The target was an ABC transporter substrate-binding protein from Corynebacterium belfantii.

Target sequence: MRDDLKTRGEKVPAEQRPSAYVGGFLSKGHTGSRGTHGAYPPLAAIGANNVAAPAGNKAVTVDIEDLVNWNPDVVFLTASNMNMIRDDVAARPQLYDEVAAFHNGKLYSQLPYNFYGANSEIAIADAYYAGTVLAPEAFSDIDPVKKFDEITELFLGKKLYADFEAAGLTFGKVEL

Starting nanobody, numbered sequentially along the chain: EVQLVESGGGLVQAGGSLRLSCVASGITLGNGFHAWYRQPPGNERDWVATIIGKHTFYADSVKGRFTVSRDNAKNTLYLQMNSLEPEDTATYYCWDAKRNIWGQGTLVTVSS

Predicted structure:
Amino acid sequence: MRDDLKTRGEKVPAEQRPSAYVGGFLSKGHTGSRGTHGAYPPLAAIGANNVAAPAGNKAVTVDIEDLVNWNPDVVFLTASNMNMIRDDVAARPQLYDEVAAFHNGKLYSQLPYNFYGANSEIAIADAYYAGTVLAPEAFSDIDPVKKFDEITELFLGKKLYADFEAAGLTFGKVEL
Amino acid sequence: EVQLVESGGGLVQAGGSLRLSCVASGITLGNGFHAWYRQPPGNERDWVATIIGKHTFYADSVKGRFTVSRDNAKNTLYLQMNSLEPEDTATYYCWDAKRNIWGQGTLVTVSS
């Protein structure tokens, strides 16, 4: 699956790849949209242009000015931290409106993937979904929900999307 | 006013048992996605067990000894810990995946 993700991501010429950012990571007891990961594995798997790469390979909280300056085309937000994300945005509404992805509603979910230690199964599913958003032609045959169930059934012996959905953790566009 | 409150920790001799509780308020656990983690003294937080709907998952280090369960009538998550070893000494936290909320923790000390 990782070779497939890499191959699909490479079908998009580098100059046509939208810039991307992932928010909602928890670092040092607080965060929101400013909690990010410069080496976020789902984005790395598809060769996406992660604007937070300078922030390093651990979850960190960045300044809102960095996010405004990076101005990502697309923002992914962890579904498991939406209350902190909404609070962070509500505290700085004018600054977040300067970020094109927030202004234009280019906000999409990512599912939490660290349930079994460093579990790669959900991260692979997150990468397929991110691919459908960032490279829709290269991922045109991918249904994110069916792919999630295929991955969890293969690696964990269980189709888990319905259970994630019942817990309020779904792939999709995020409204703040 | 969303809170997860752990209890049931304490001092126990190796080979003993404890049952930890995590009472939720302001949310309903339901068929949700919840987990137990632990932080040994001077170490990082480690995953212990997860419950998602009817499915349970366990770290290798606790296999066969620990059981995660949920009582929706009491809105409480449980961790039954049997055959405790000194290596199980840690502060234990419950976690709600949907909201990324942690409890304040309950200390388990296993003496030889």

All structures and effects on binding below were predicted by computer, not measured.

F33S, in the binder's CDR1, was likely a setback. The phenylalanine had rested against the target's F115, F164 and L169, and with serine the model could not place the binder reliably. A small, polar side chain presumably left that hydrophobic patch uncovered. The starting design remained the template, the best design so far.

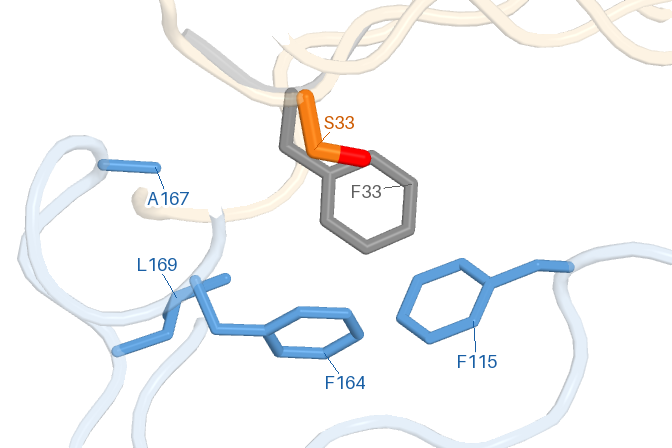
F33S laid onto the earlier pose near target F115, F164 and L169, with the old side chain gray, the new one orange and target residues blue. Throughout, dashed lines are the polar contacts of just the one model drawn; the text counts only contacts that most of the models share.

Per the model, W95F in CDR3 probably impaired recognition of the target. The tryptophan had lain against target F115, and the variant had no dependable pose. Phenylalanine is aromatic too, so the extra surface of the indole may have mattered. W95 stayed.

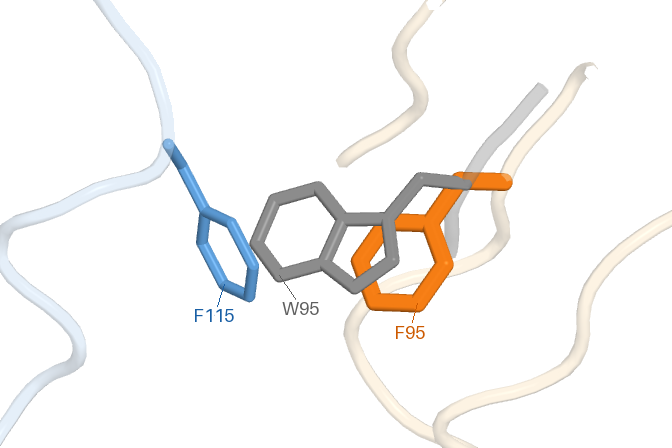
W95F beside target F115.

With F33L, predicted binding improved. Leucine kept the phenylalanine's contacts with target F115, F164 and L169. The binder's T50 also settled against F115 and its N100 against target L26, while its K98 left target A167. The patch apparently needed a hydrophobic partner but not a ring, and the smaller leucine may have fitted more comfortably. This variant became the template.

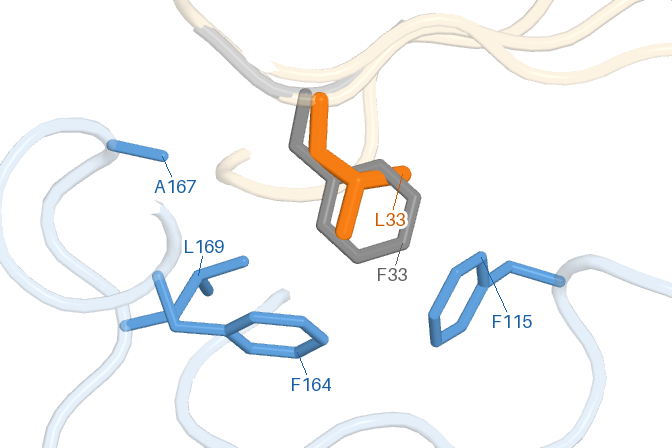
F33L among target F115, F164, A167 and L169.

According to the prediction, A97V in CDR3 made the binder better at holding the target. Alanine had only grazed target S80 and L169, whereas valine pressed against P112 and F115, and the binder's K98 picked up target L169. The two added methyl groups plausibly filled a nonpolar gap beside F115. Valine was carried forward.

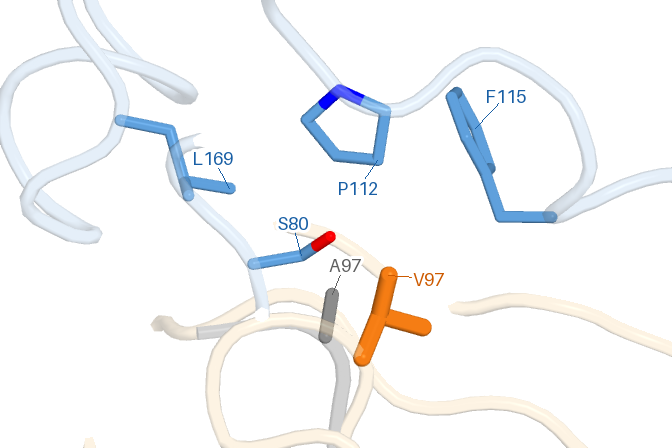
A97V with target S80, P112, F115 and L169.

Probably, G32P+N100Y left the binder binding the target far less tightly. G32 in CDR1 had just brushed target A167, and N100 in CDR3 had been in light contact with target S80 and N81. The variant could not be posed with confidence. Proline might have forbidden a backbone shape that glycine allowed, or tyrosine might have been too bulky, but the two effects could not be separated. Both replacements were dropped.

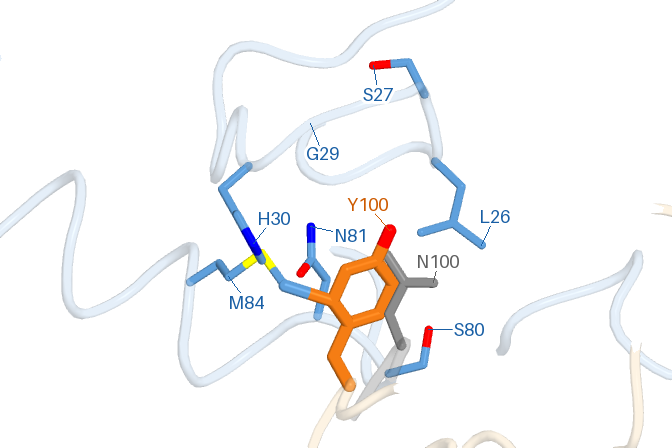
The N100Y replacement near target L26, S80 and N81.

Once L33F+I52L was made, the binder was expected to grip the target more loosely than the template did. The restored F33 touched target Y116 as well as F115, F164 and L169, and L52 in CDR2 kept isoleucine's contacts with target D163 and F164. The binder's T50 shifted from F115 to Y116, which its F57 also reached. The result agreed with the earlier preference for leucine at 33, although this pair alone could not assign the loss. The template was unchanged.

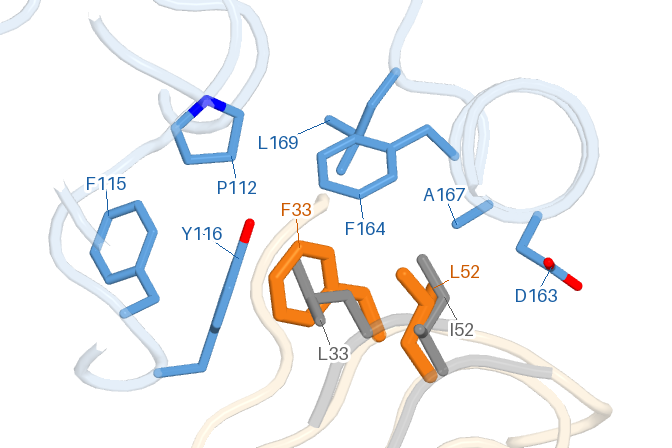
L33F+I52L against target F115, Y116, D163, F164 and L169.

H55W, in CDR2, was likely a major setback. Histidine had leaned on target K158 and L160 and hydrogen bonded to D163, while tryptophan gave no trustworthy pose. The broad, fused rings may have been unable to fit there while keeping a polar contact. Histidine was retained.

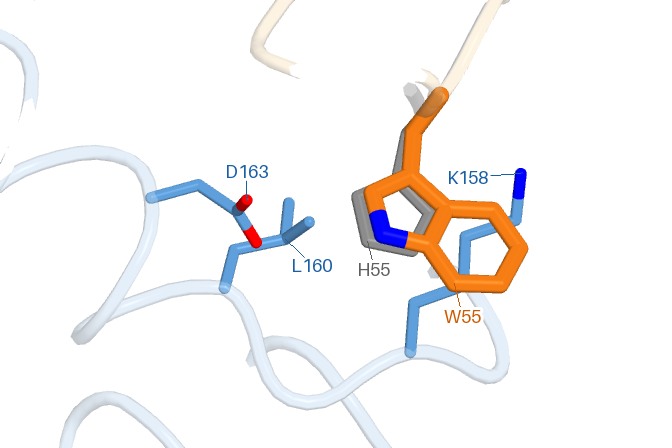
H55W laid onto the earlier pose beside target K158, L160 and D163.

Per the model, G30K+H55N probably enhanced recognition of the target. Position 30 in CDR1 made no lasting target contact as either glycine or lysine. N55 kept the packing on target K158 and L160 and hydrogen bonded to both K158 and D163, and the binder's N31 gained a contact with target A166. An amide can accept a hydrogen bond from lysine while donating one to aspartate, which made N55 the plausible contributor, though it was not tested alone. Both replacements entered the template.

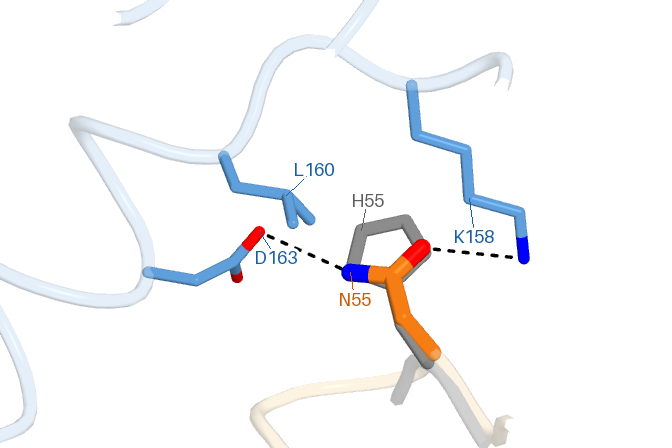
The H55N replacement with target K158, L160 and D163.

With I52L alone, predicted binding held steady. Leucine met target D163 and F164 as isoleucine had, although the binder's L33 lost touch with F164. The position seemed to accept either branching pattern, which pointed to L33F as the costlier half of the earlier pair. I52 stayed.

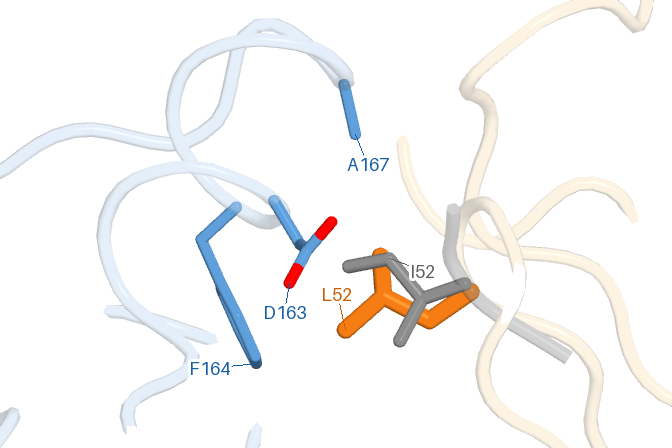
I52L next to target D163, F164 and A167.

According to the prediction, F57W in CDR2 made the binder no better or worse at holding the target. Phenylalanine had rested on target L160. Tryptophan kept that contact, reached target L156 and hydrogen bonded to its backbone. Why these additions brought no benefit was not evident from the contacts, and F57 was kept.

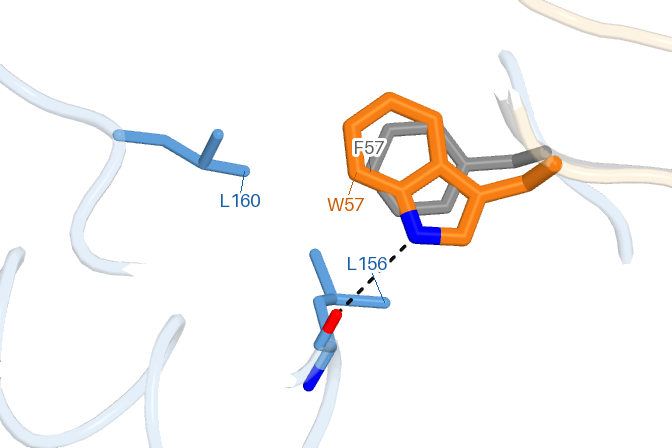
F57W beside target L156 and L160.

Probably, G53E in CDR2 left the binder binding the target less tightly. Glycine had scarcely reached target D163, but glutamate lay against it, and the binder's N100 lost target L26. Bringing two carboxylates together was the likely cost, though the loop may also have needed glycine's flexibility. The replacement was discarded.

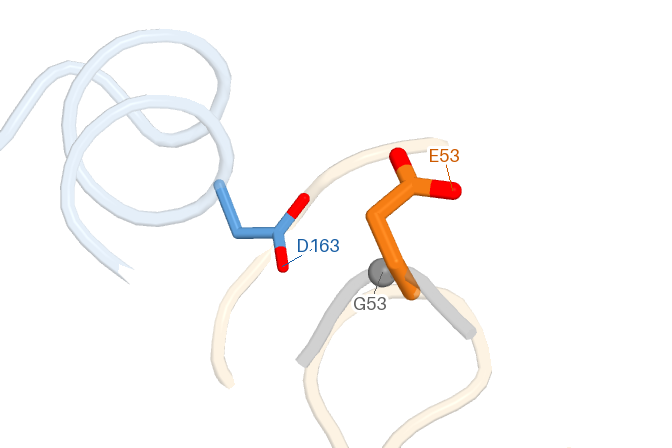
G53E next to target D163.

Once I52L+T56L was made, the binder was predicted to grip the target about as tightly as the template did. L52 again touched target D163 and F164, and the binder's L33 again lost F164. Position 56 in CDR2 had no persistent target contact before or after, so the added hydrophobic surface apparently had nothing to cover. Neither replacement was adopted.

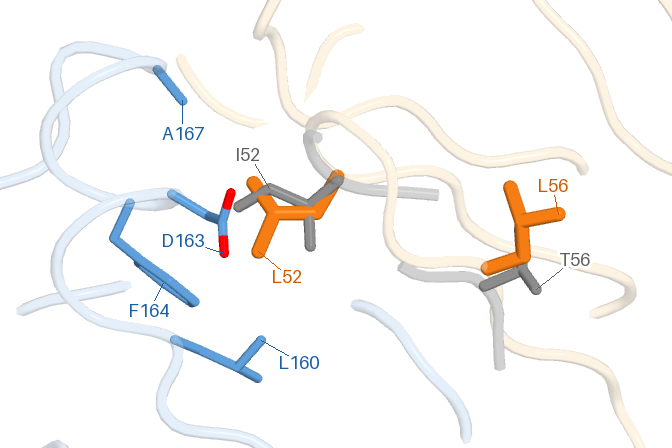
I52L+T56L near target L160, D163, F164 and A167.

L33P was likely a severe setback. Of leucine's partners on the target, proline kept only L169, giving up F115 and F164. The binder's I52 moved onto F115 and its K98 bonded to the backbone of target A167, but its framework W47 lost a hydrogen bond to the F115 backbone. Proline was probably too short to span the patch and may also have distorted the backbone. Leucine remained.

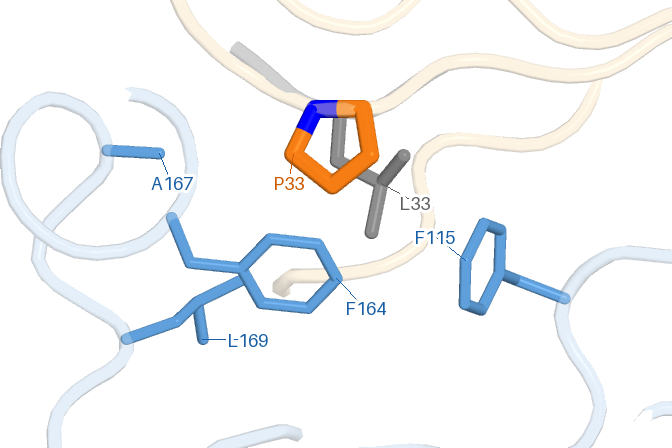
L33P among target F115, F164, A167 and L169.

Per the model, K98M in CDR3 probably did serious harm to recognition of the target. Methionine lay on target G168 and L169 just as lysine had, yet the binder's framework residues Y37 and W47 lost their hydrogen bonds to the backbone of target N114 and F115, respectively. The local packing did not explain this. Perhaps the charged amine helped set the orientation of the whole binder. Lysine was kept.

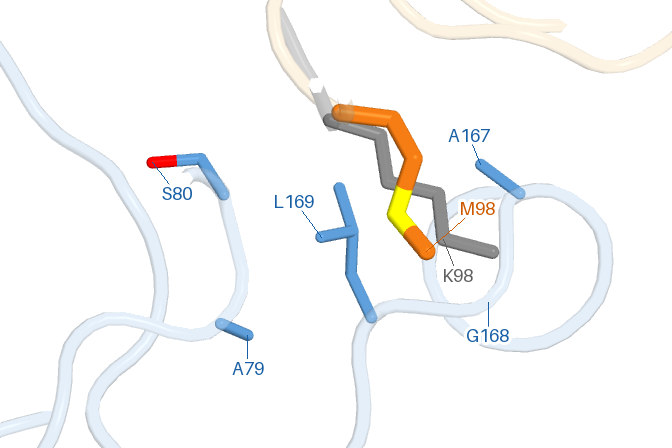
K98M near target A79, S80, G168 and L169.

With K54D+R99N, predicted binding improved. Position 54 in CDR2 made no stable target contact with either side chain. In CDR3, R99 had skimmed target S80, and N99 skimmed N83 instead, while the binder's N100 lost target L26. These contacts offered no explanation for the gain. The pair made the binder less positive, which may have helped, but neither replacement could be credited alone. This variant became the template.

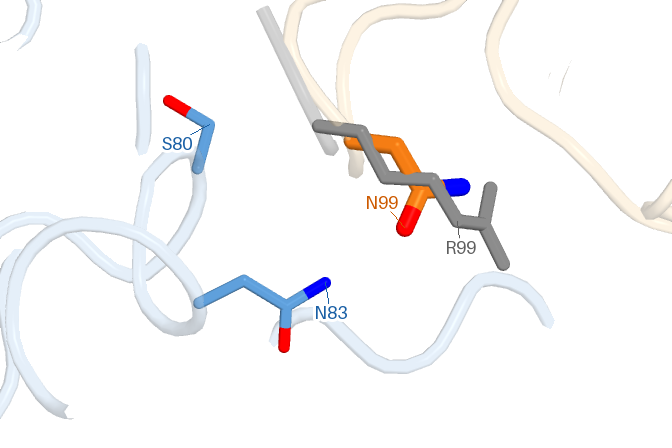
The R99N replacement near target S80 and N83.

According to the prediction, N55L made the binder worse at holding the target. Leucine still touched target K158 and L160 but could not form asparagine's hydrogen bonds to K158 and D163, and the binder's F57 came away from L160. Since the two side chains are similar in size, the missing polar group was the likely cause. N55 stayed.

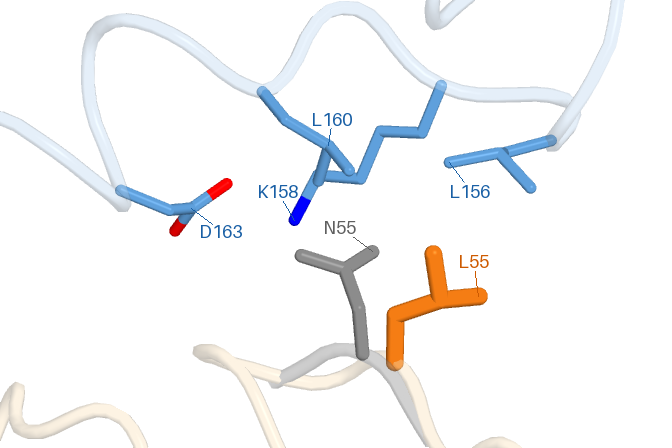
N55L with target L156, K158, L160 and D163.

Probably, N55Y left the binder binding the target just as tightly. Tyrosine also gave up the hydrogen bonds to target K158 and D163, but it kept the packing on K158 and L160, added L156 and bonded to the L156 backbone. The binder's F57 traded target L160 for Y116. The new bond and packing may have offset the losses, a fit that tryptophan apparently had not found. The template kept asparagine.

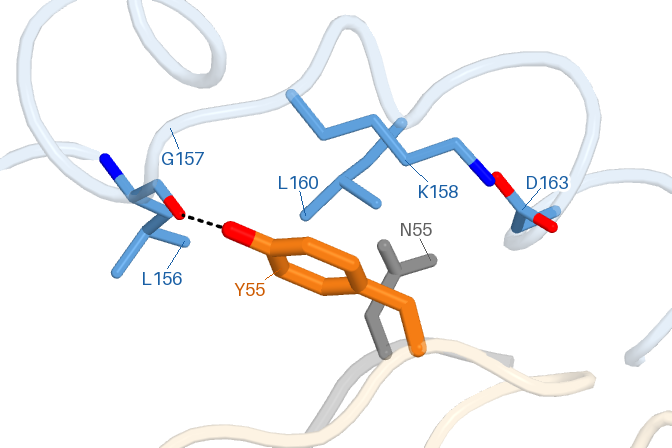
N55Y with target L156, K158, L160 and D163.

Once V97Y was made, the binder was expected to grip the target more loosely than the template did. Tyrosine retained valine's contacts with target P112 and F115 and added S80 and L169. Touching more residues did not help, perhaps because the ring crowded a space that valine already filled. Valine was retained.

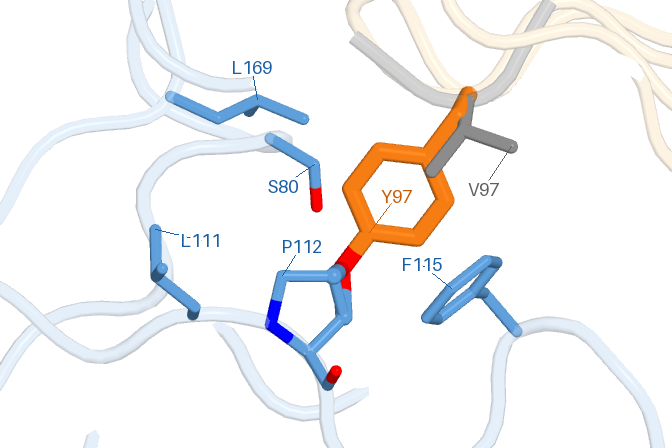
V97Y among target S80, P112, F115 and L169.

The best design overall carried G30K+F33L+K54D+H55N+A97V+R99N. It had a confidently modelled interface and was predicted to bind far better than the starting nanobody.

Final sequence: EVQLVESGGGLVQAGGSLRLSCVASGITLKNGLHAWYRQPPGNERDWVATIIGDNTFYADSVKGRFTVSRDNAKNTLYLQMNSLEPEDTATYYCWDVKNNIWGQGTLVTVSS

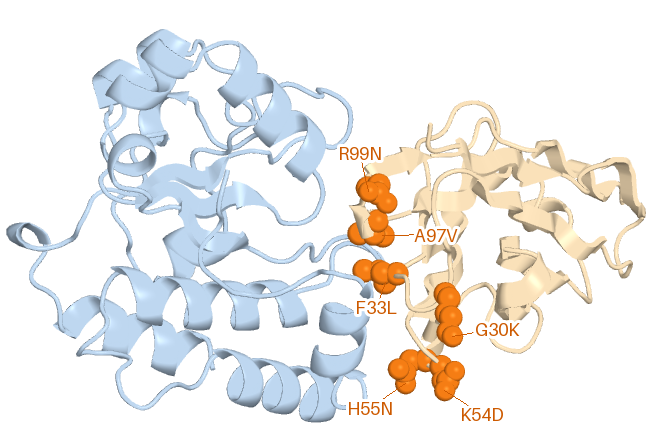
The whole final complex, with the target pale blue, the binder pale orange and side chains that differ from the start as orange spheres.

The predictions favored well-fitted hydrophobic coverage of target F115 and its neighbors P112, F164 and L169. On the binder, that meant leucine at 33, tryptophan at 95 and valine at 97, with isoleucine or leucine at 52. The binder's Y37 and T50 hydrogen bonded to the backbone of target N114 and F115, and its W47 rested on Y116 and G117. Near target K158, L160 and D163, the predictions favored a hydrogen-bonding side chain that fitted at binder position 55, either asparagine or tyrosine, and accepted phenylalanine or tryptophan at 57. They also favored lysine at 98, which in the final model lay on target G168 and L169 and bonded to the A79 backbone.

The choices to avoid, on the same predictions, were serine or proline at 33, glutamate at 53 beside the target's D163, leucine or tryptophan at 55, phenylalanine at 95, tyrosine at 97, methionine at 98 and the G32P+N100Y pair. Extra contacts from a larger side chain were no guarantee of better predicted binding.